# Shaping an antibody against an SH3 domain

The target is an SH3 domain of human peripheral-type benzodiazepine receptor-associated protein 1, and the starting design is an antibody Fv that finds no well-defined seat on it. Every structure and every effect on binding here is a computational judgment about a modelled interface, and none is measured.

Target sequence: LPVRIFVALFDYDPVSMSPNPDAGEEELPFREGQILKVFGDKDADGFYQGEGGGRTGYIPCNMVAEVAV

Starting design: VH: EVQLVQSGAEVKKPGASVKVSCKASGYSFTDDLIHWVRQAPGQGLEWIGGILPIFGATKYRQKFQGRVTMTADTSTSTVYMELSSLRSEDTAVYYCARAIRDEGGTLPWGGFDVWGQGTLVTVSS VL: DVQVTQSPSSLSASVGDRVTITCRSSQSVSELLGKNLLSWYLHKPGKAPQLLIYEVSNRASGVPDRFSGSGSGTDFTLTISSLQPEDFATYYCMQNFLPPATFGQGTKVEIK

Predicted starting complex, target first:
Amino acid sequence: LPVRIFVALFDYDPVSMSPNPDAGEEELPFREGQILKVFGDKDADGFYQGEGGGRTGYIPCNMVAEVAV
Amino acid sequence: EVQLVQSGAEVKKPGASVKVSCKASGYSFTDDLIHWVRQAPGQGLEWIGGILPIFGATKYRQKFQGRVTMTADTSTSTVYMELSSLRSEDTAVYYCARAIRDEGGTLPWGGFDVWGQGTLVTVSS
Amino acid sequence: DVQVTQSPSSLSASVGDRVTITCRSSQSVSELLGKNLLSWYLHKPGKAPQLLIYEVSNRASGVPDRFSGSGSGTDFTLTISSLQPEDFATYYCMQNFLPPATFGQGTKVEIK
């Protein structure tokens, strides 16, 4: 999958903020301004798969923006 | 049809707080940013902040930090903006607005395509 | 903060005139996010603002084709190719690619 570079627009704590059950196990937490690596395109539910801070997980598309190279 | 309907006009004294509601209909409320913009008499448009309802994530313009709180109630498709410690210069029409989805859905900061009708807040001693 | 400055601050024009309004940002922002989130609004007293142009050059739904936007970097332009009676209003540009979102000071278009 192609690697894309994104920046976090908000702090995100899935445990406290996500409406999804078990978000702490699947979704990636991040801080505003953090650089994230995203793999491929977003899925049908609006999530990317990506990596930040040595962790991988799902990233909600509306919390991040792609950085132009 | 997409609509944002705001609560009615308010008259407040200095030092009080005001809470303006913005009820959304006709779209998936939780996924798009709702912004708040005001216009004081004789002035231009001024962005106050925005909220992403699904996560309760907010950003505020620095000058309002500490005085503004934005919240969302997903069960009623309503966002709220509360402004405290009101001063006469807070007299303005307050608008909520939805940011347009870009075609790829990757940026929550698009242009504001749907606006509420505006809520006049008058702060007078 | 990114400031945006419009010019002119006001103009007088007749129905049928070509009108050009410019917006200049204090920083180029397209390089960071890959898109220029610059938009244009029409605003009349007593009404909510109306989106005309988003992402520099895209017309919003229902906006007549006499309105067009262009620009890149720090310089952006709204053009009304043939001014109509309903176009007398105040126009604002807005940047929203580097928080906080900021509006220009406005350009009032008045009937001559």

Residues are numbered sequentially along each chain, not by an antibody scheme. Each design is built on the running best and compared with it.

## Design 1

Heavy-chain L52I/I54K reshapes one aliphatic side chain in CDR-H2 and makes another positive; neither old residue has contacts we can assign. Taken as a pair, the swaps may well leave binding less tight than predicted for the start. The pose remains unresolved, so there is no structural explanation to offer.

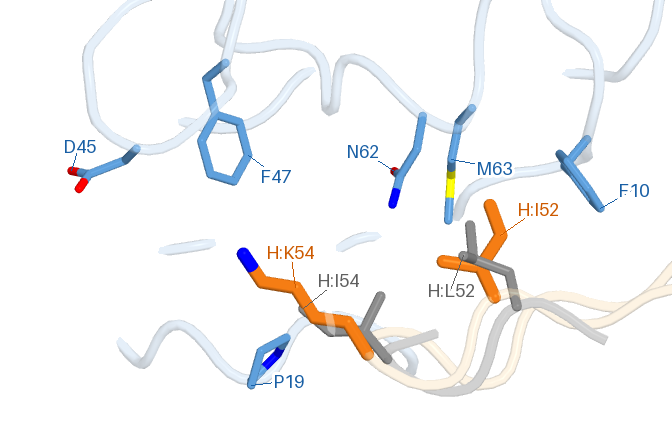
Heavy-chain L52I/I54K with target Phe10, Pro19, Asn62 and Met63, showing old side chains in gray, new ones in orange and target residues in blue. The close-ups each come from a single predicted structure, whose polar contacts are dashed; only those that persist from model to model count as bonds in the text.

## Design 2

Heavy-chain D31L/F55R removes an acid from CDR-H1 and an aromatic ring from CDR-H2, both without known partners. The variant behaves as a compromised binder in the prediction. It also fails to settle on the target, and neither swap can be singled out.

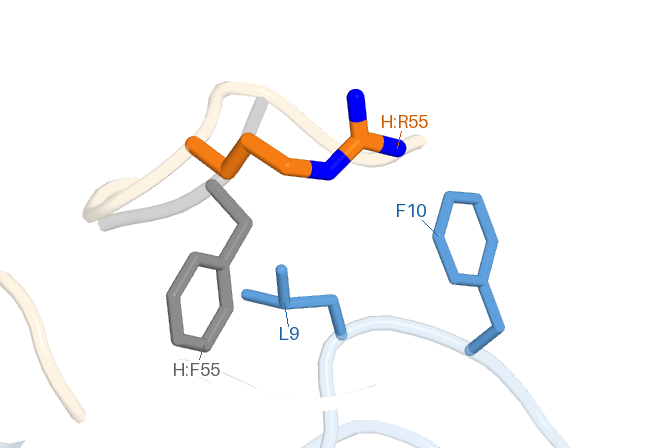
Heavy-chain F55R with target Leu9 and Phe10, the old binder overlaid on the new pose.

## Design 3

Heavy-chain D31S/G105V/T106F and light-chain L32G add bulk to CDR-H3 while trimming CDR-H1 and CDR-L1, again with no prior contacts to go on. The computed takeaway is that binding deteriorates. Placement is still uncertain, and the start remains the running best.

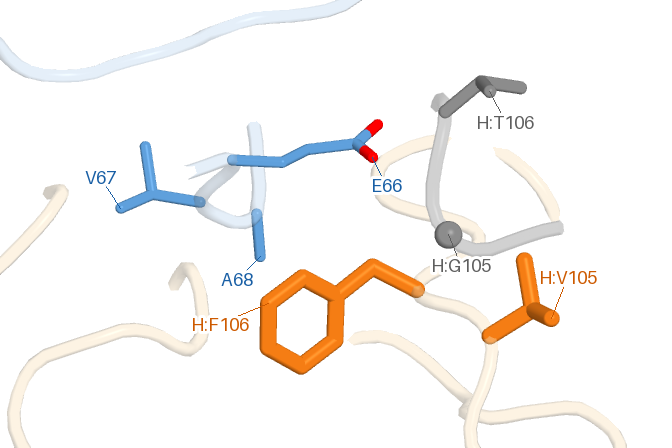
Heavy-chain G105V/T106F with target Glu66, Val67 and Ala68, the old binder overlaid on the new pose.

## Design 4

Heavy-chain F29I/P53T and light-chain K35Y/P99V alter four loops of the unplaced antibody, removing two prolines. The modelled interaction gains strength over the running best, and all four swaps carry forward.

Now we have a pose. Light-chain Tyr35 hydrogen-bonds to the backbone of target Glu66, and light-chain Val99 grazes target Glu32, while heavy-chain Ile29 and Thr53 make no lasting contact. The new bond or the release of proline constraints could be responsible, but the swaps arrive together.

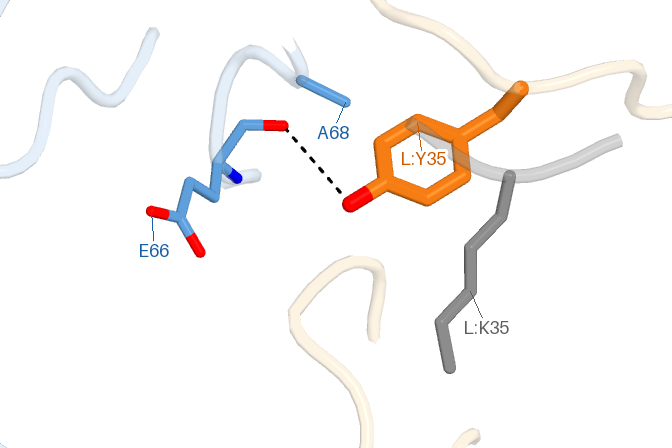
Light-chain K35Y with target Glu66 and Ala68.

## Design 5

Here the swaps are heavy-chain F55Y/L107P/P108G and light-chain Y35K. Heavy-chain Phe55 lies against a largely nonpolar target patch of Tyr12, Met17, Ser18, Pro19, Pro60 and Met63. Heavy-chain Leu107 brushes target Ala65, heavy-chain Pro108 rests on target Leu9 and Asn62, and light-chain Tyr35 holds the target's Glu66 backbone.

The set is predicted to be neutral for binding and is not kept. Heavy-chain Tyr55 covers the same patch, while heavy-chain Gly108 and light-chain Lys35 disengage. New packing, such as heavy-chain Trp109 on target Phe10, may compensate.

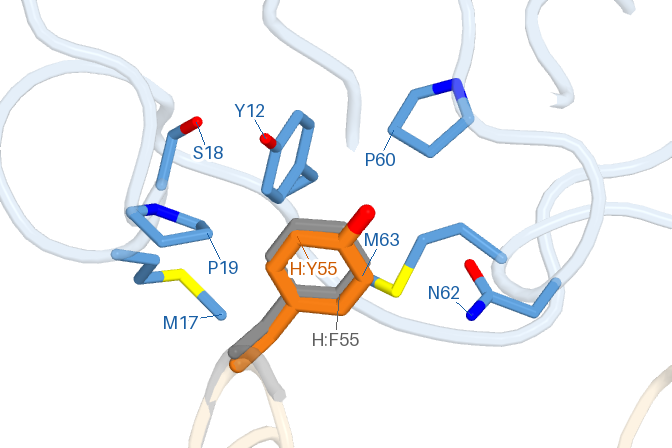
Heavy-chain F55Y with target Tyr12, Met17, Pro19, Pro60 and Met63.

## Design 6

This design combines heavy-chain L33D/K59L/T106N with light-chain L33M. Heavy-chain Leu33 and Lys59 both touch target Phe10, and the lysine forms a salt bridge with target Glu32. Heavy-chain Thr106 and light-chain Leu33 pair backbones with target Glu66 and Ala68, respectively.

By prediction, the variant may well bind far less tightly than the running best. Its pose becomes undefined. Losing the salt bridge and placing a carboxylate beside an aromatic face are both plausible costs.

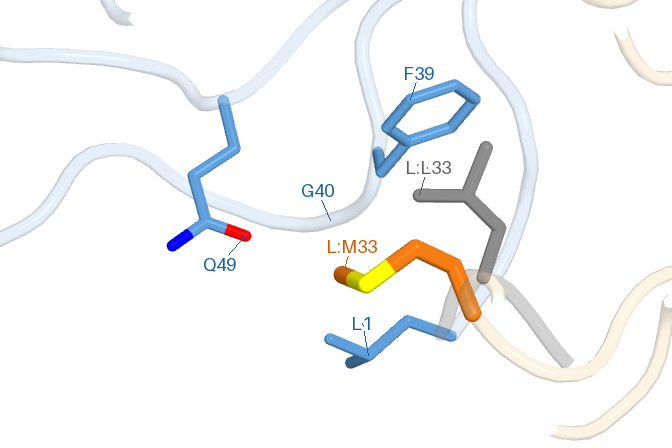
Light-chain L33M with target Leu1, Phe39, Gly40 and Gln49, the old binder overlaid on the new pose.

## Design 7

In heavy-chain T53P/F55Y/P108G/W109F, the old threonine has no steady partner, the phenylalanine covers the nonpolar patch, and the proline and tryptophan both touch target Asn62, the latter also bonding to its backbone. The variant is modelled as equivalent to the running best, which stays. Heavy-chain Phe109 settles against target Leu9 and Ala65, and heavy-chain Leu107 takes up packing on target Asn62, so CDR-H3 seems able to redistribute its contacts here.

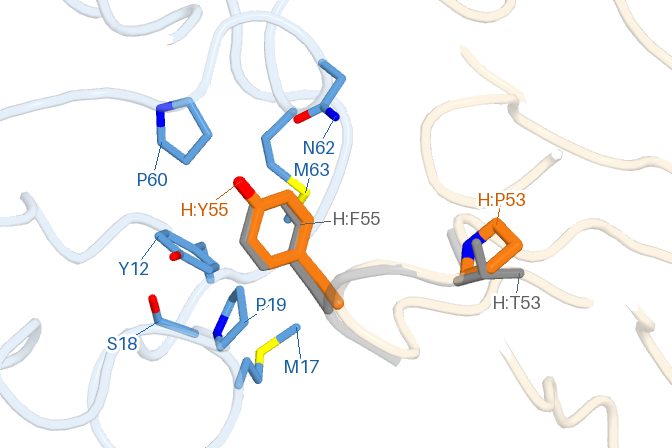
Heavy-chain T53P/F55Y with target Tyr12, Met17, Pro19, Pro60 and Met63.

## Design 8

Heavy-chain G105I puts a branched side chain on a CDR-H3 glycine that makes no persistent target contact. The takeaway is that predicted binding deteriorates sharply. No reliable pose survives. Probably the loop needs a conformation or a clearance that glycine allows and isoleucine does not, right beside the backbone bond made by heavy-chain Thr106.

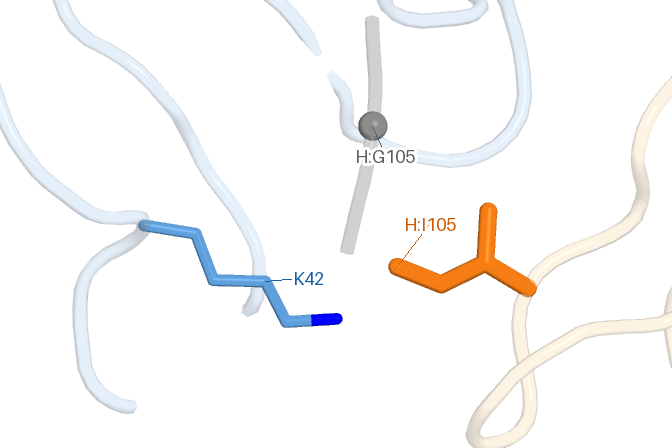
Heavy-chain G105I with target Lys42, the old binder overlaid on the new pose.

## Design 9

Heavy-chain T106F/P108F/W109Q replaces residues that engage target Glu66, Leu9 and Asn62, while light-chain L32F enlarges one that skims target Val67 and Ala68. The computed interaction loses strength against the running best. The antibody no longer docks convincingly, perhaps because CDR-H3 cannot absorb so much rearranged bulk at once.

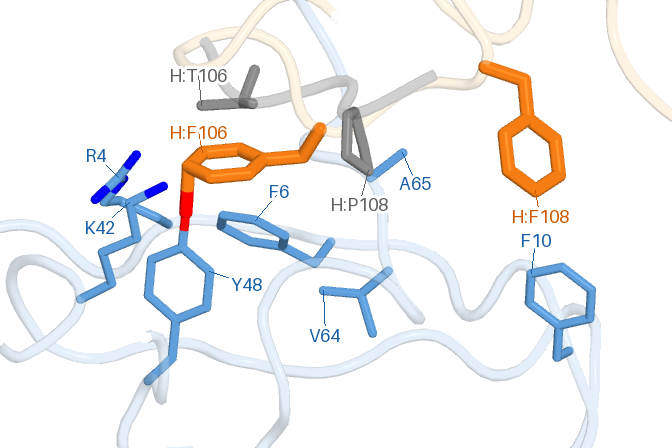
Heavy-chain T106F/P108F with target Phe10, Lys42, Tyr48, Val64 and Ala65.

## Design 10

Light-chain E31N/F97E removes an acid from CDR-L1 and adds one to CDR-L3, at positions with no stable hold on the target. Applied to this binder, the pair is predicted to be neutral and is set aside. Neither new residue engages the target either, which may explain the tolerance, although heavy-chain Arg101 picks up a bond to the target's Cys61 backbone.

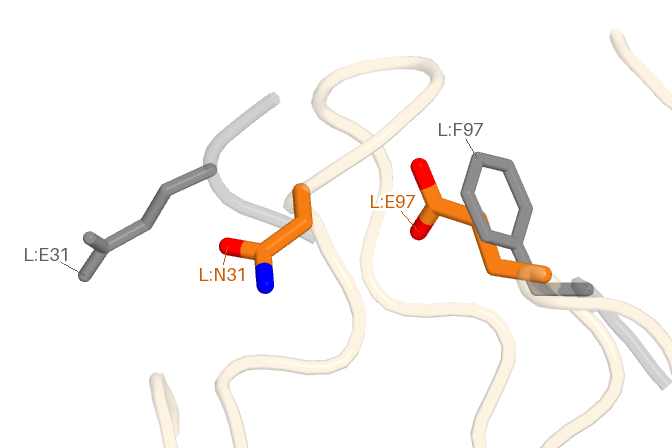
Light-chain E31N/F97E, with no target residue near enough to draw.

## Design 11

Heavy-chain L52V/P108L comes with light-chain L33Y/Y35N. Heavy-chain Leu52 nestles against target Phe10, Asn62 and Met63, heavy-chain Pro108 meets target Leu9 and Asn62, and the light-chain pair bonds to the target backbone at Ala68 and Glu66.

Together, the swaps may well make binding much looser, according to the prediction. The pose dissolves. Shortening a well-packed leucine while disturbing CDR-L1 could weaken separate footholds simultaneously.

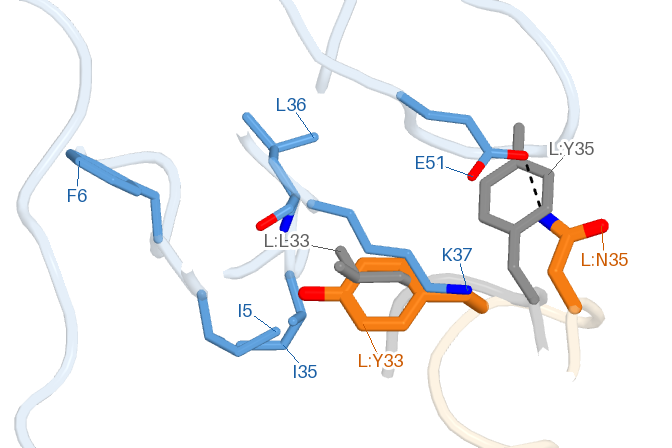
Light-chain L33Y/Y35N with target Ile5, Phe6, Ile35 and Lys37, the old binder overlaid on the new pose.

## Design 12

Heavy-chain S28T/T53P/D102N and light-chain V99P include a return to both prolines removed earlier. Of the old residues, only light-chain Val99 reaches the target, lightly, at Glu32. The variant is computed to be a compromised binder, with no dependable pose. Direct contacts explain little. Since heavy-chain Pro53 is tolerated in design 7, a stiffened CDR-L3 is one suspect, though the other swaps are not excluded.

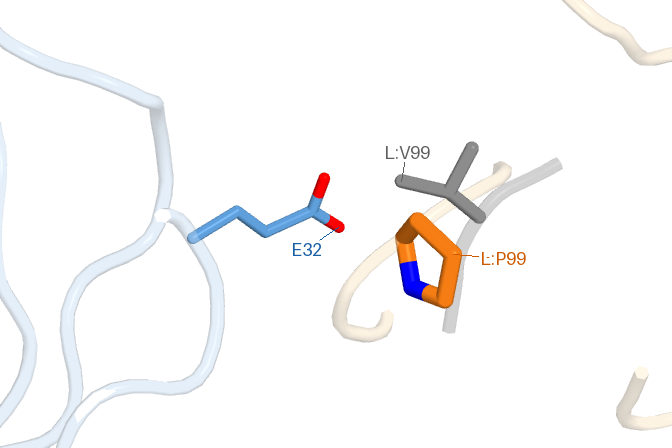
Light-chain V99P with target Glu32.

## Design 13

Light-chain E31N/P100S changes two residues that have no steady target partners. The takeaway is that predicted binding improves greatly, and both swaps carry forward.

Neither new side chain engages the target, but neighbouring light-chain Leu98 and Val99 gain packing on target Leu9 and Phe10, respectively. Removing the proline may let CDR-L3 relax onto these hydrophobic residues. The neutral result with E31N in design 10 also points toward P100S, though that swap is not tested alone.

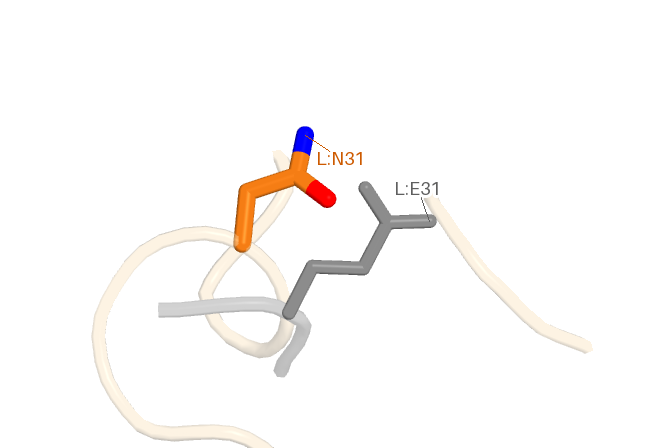
Light-chain E31N, with no target residue near enough to draw.

## Design 14

The swaps are heavy-chain L52I/T106R/W109T and light-chain L98G. Heavy-chain Leu52 contacts target Phe10, Asn62 and Met63, heavy-chain Thr106 and Trp109 bond to the target backbone, and light-chain Leu98 covers target Val7 and Leu9.

The modelled interaction loses a great deal of strength, and its geometry becomes uncertain. Glycine cannot replace leucine's packing and threonine lacks tryptophan's reach, so several losses probably add up.

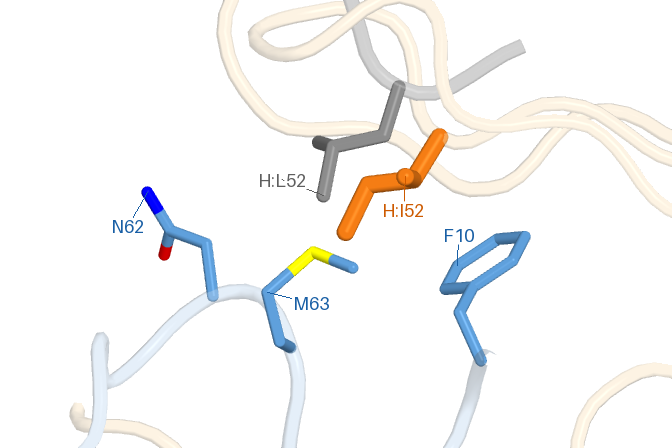
Heavy-chain L52I with target Phe10, Asn62 and Met63.

## Design 15

Heavy-chain F55Y, now on its own, adds a hydroxyl to the ring lying on the target's nonpolar patch. The swap is predicted to be beneficial for binding and joins the running best.

Tyrosine touches the same residues, so the contacts do not explain the gain. A ring with a polar tip may suit a partly exposed surface. In designs 5 and 7, companion swaps or the earlier background could have masked that benefit.

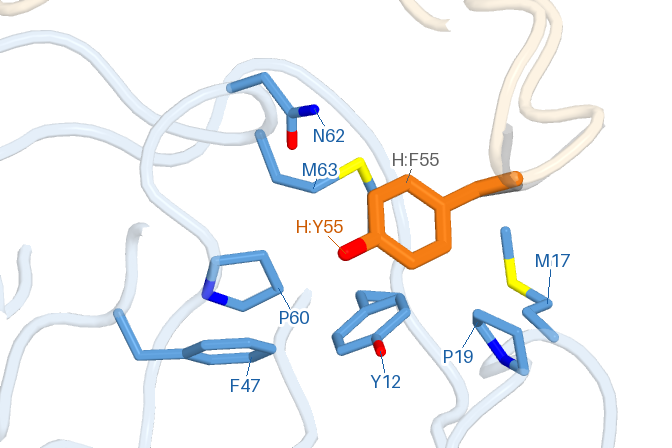
Heavy-chain F55Y with target Tyr12, Met17, Pro19, Phe47, Pro60 and Met63.

## Design 16

Heavy-chain R101E reverses the charge of a residue bonded to the target backbone at Cys61 and Val64. Light-chain Y35K replaces the ring that bonds to target Glu66 and leans on target Ala68. The prediction is that this variant may well bind less tightly than the running best.

Neither replacement keeps contact. Glutamate's side chain cannot donate hydrogen bonds to backbone carbonyls as arginine's can, making it the likelier culprit, especially as Y35K is tolerated in design 5.

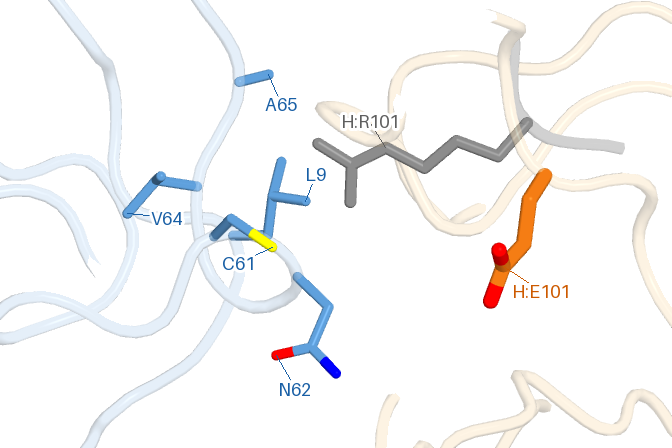
Heavy-chain R101E with target Leu9, Cys61, Asn62, Val64 and Ala65.

## Design 17

Light-chain G34M/V99L enlarges a glycine that just reaches target Ala68 and a valine seated on target Leu9 and Phe10. The variant behaves as a compromised binder in the calculation.

Yet light-chain Met34 packs along target Glu66 to Ala68 and adds a backbone bond, while light-chain Leu99 retains the valine's partners. The price may lie in CDR-H3, where heavy-chain Arg101 and Gly104 lose their bonds to target Val64 and Lys42.

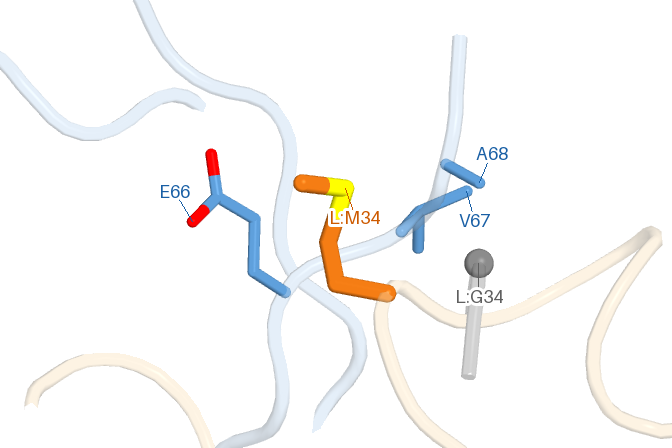
Light-chain G34M with target Glu66, Val67 and Ala68, the old binder overlaid on the new pose.

## Design 18

Heavy-chain G104E places an acid on a residue whose backbone bonds to target Lys42. The takeaway is that computed binding deteriorates. That bond persists, but no salt bridge appears, and heavy-chain Arg101 and Thr106 lose their bonds to target Val64 and Glu66. The glycine's flexibility probably helps keep the loop aligned.

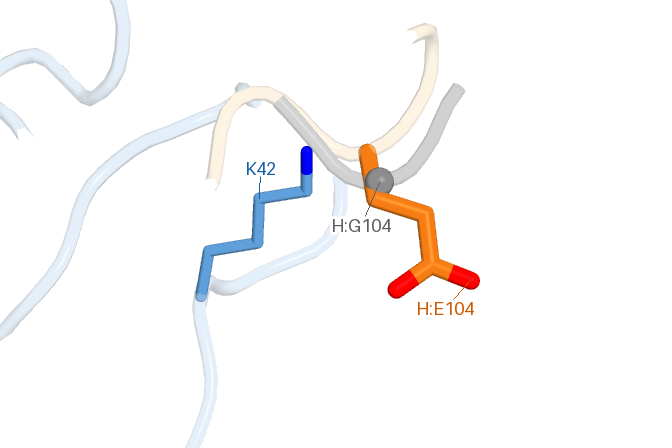
Heavy-chain G104E with target Lys42.

## Design 19

Heavy-chain S28T/P108G/W109F comes with light-chain Y35K. Heavy-chain Ser28 has no steady partner, heavy-chain Pro108 rests on target Ala65, and the tryptophan and tyrosine bond to the target backbone at Asn62 and Glu66. The predicted interaction loses much of its strength against the running best.

The pose shifts. Of the new residues, only heavy-chain Phe109 holds a contact, with target Leu9, and CDR-H3 gives up bonds to target Lys42, Val64 and Glu66. Overlapping swaps are tolerated in designs 5 and 7, so the combination or the changed background probably matters.

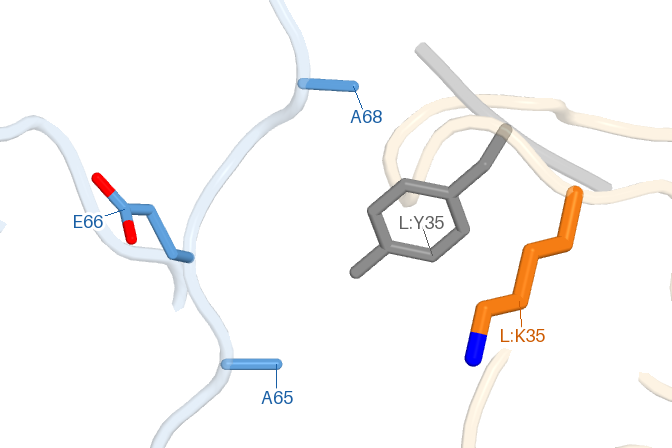
Light-chain Y35K with target Ala65, Glu66 and Ala68.

## What this target wants

The overall best is design 15, carrying heavy-chain F29I/P53T/F55Y and light-chain E31N/K35Y/P99V/P100S. Its predicted binding is far better than the start's, with moderate confidence in the interface.

Final design: VH: EVQLVQSGAEVKKPGASVKVSCKASGYSITDDLIHWVRQAPGQGLEWIGGILTIYGATKYRQKFQGRVTMTADTSTSTVYMELSSLRSEDTAVYYCARAIRDEGGTLPWGGFDVWGQGTLVTVSS VL: DVQVTQSPSSLSASVGDRVTITCRSSQSVSNLLGYNLLSWYLHKPGKAPQLLIYEVSNRASGVPDRFSGSGSGTDFTLTISSLQPEDFATYYCMQNFLVSATFGQGTKVEIK

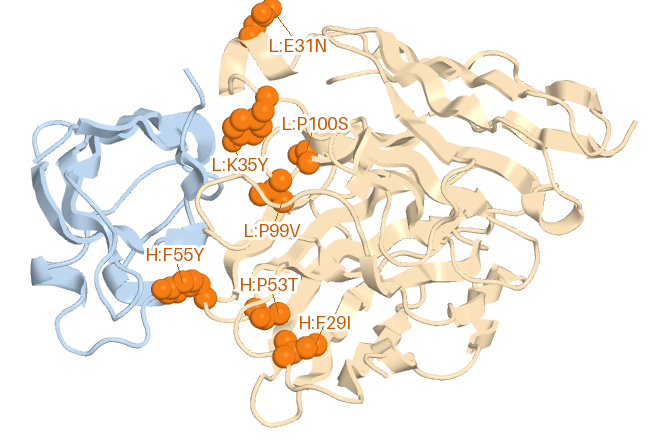
The final complex, with the target pale blue, the binder pale orange and side chains that differ from the start as orange spheres.

The predictions favor an aromatic ring, preferably tyrosine, at heavy-chain 55, on the target patch around Tyr12, Pro19 and Pro60. Modest aliphatic side chains cover the adjoining surface: heavy-chain Leu52 and Ala57 on target Phe10 and Met63, and light-chain Leu98 and Val99 around target Leu9 and Phe10, apparently helped by a proline-free CDR-L3. Heavy-chain Lys59 supplies a positive charge for target Glu32, and heavy-chain Asp31 a hydrogen-bond partner for target Asn62.

Much of the remaining recognition is of the target backbone from Cys61 to Ala68. It favors side-chain donors at heavy-chain Arg101 and Trp109 and light-chain Tyr35, plus backbone pairing from heavy-chain Thr106 and light-chain Leu33.

The predictions argue against replacing heavy-chain Gly104 or Gly105 with larger residues, against adding light-chain bulk at the expense of CDR-H3's bonds, and against removing several polar anchors at once.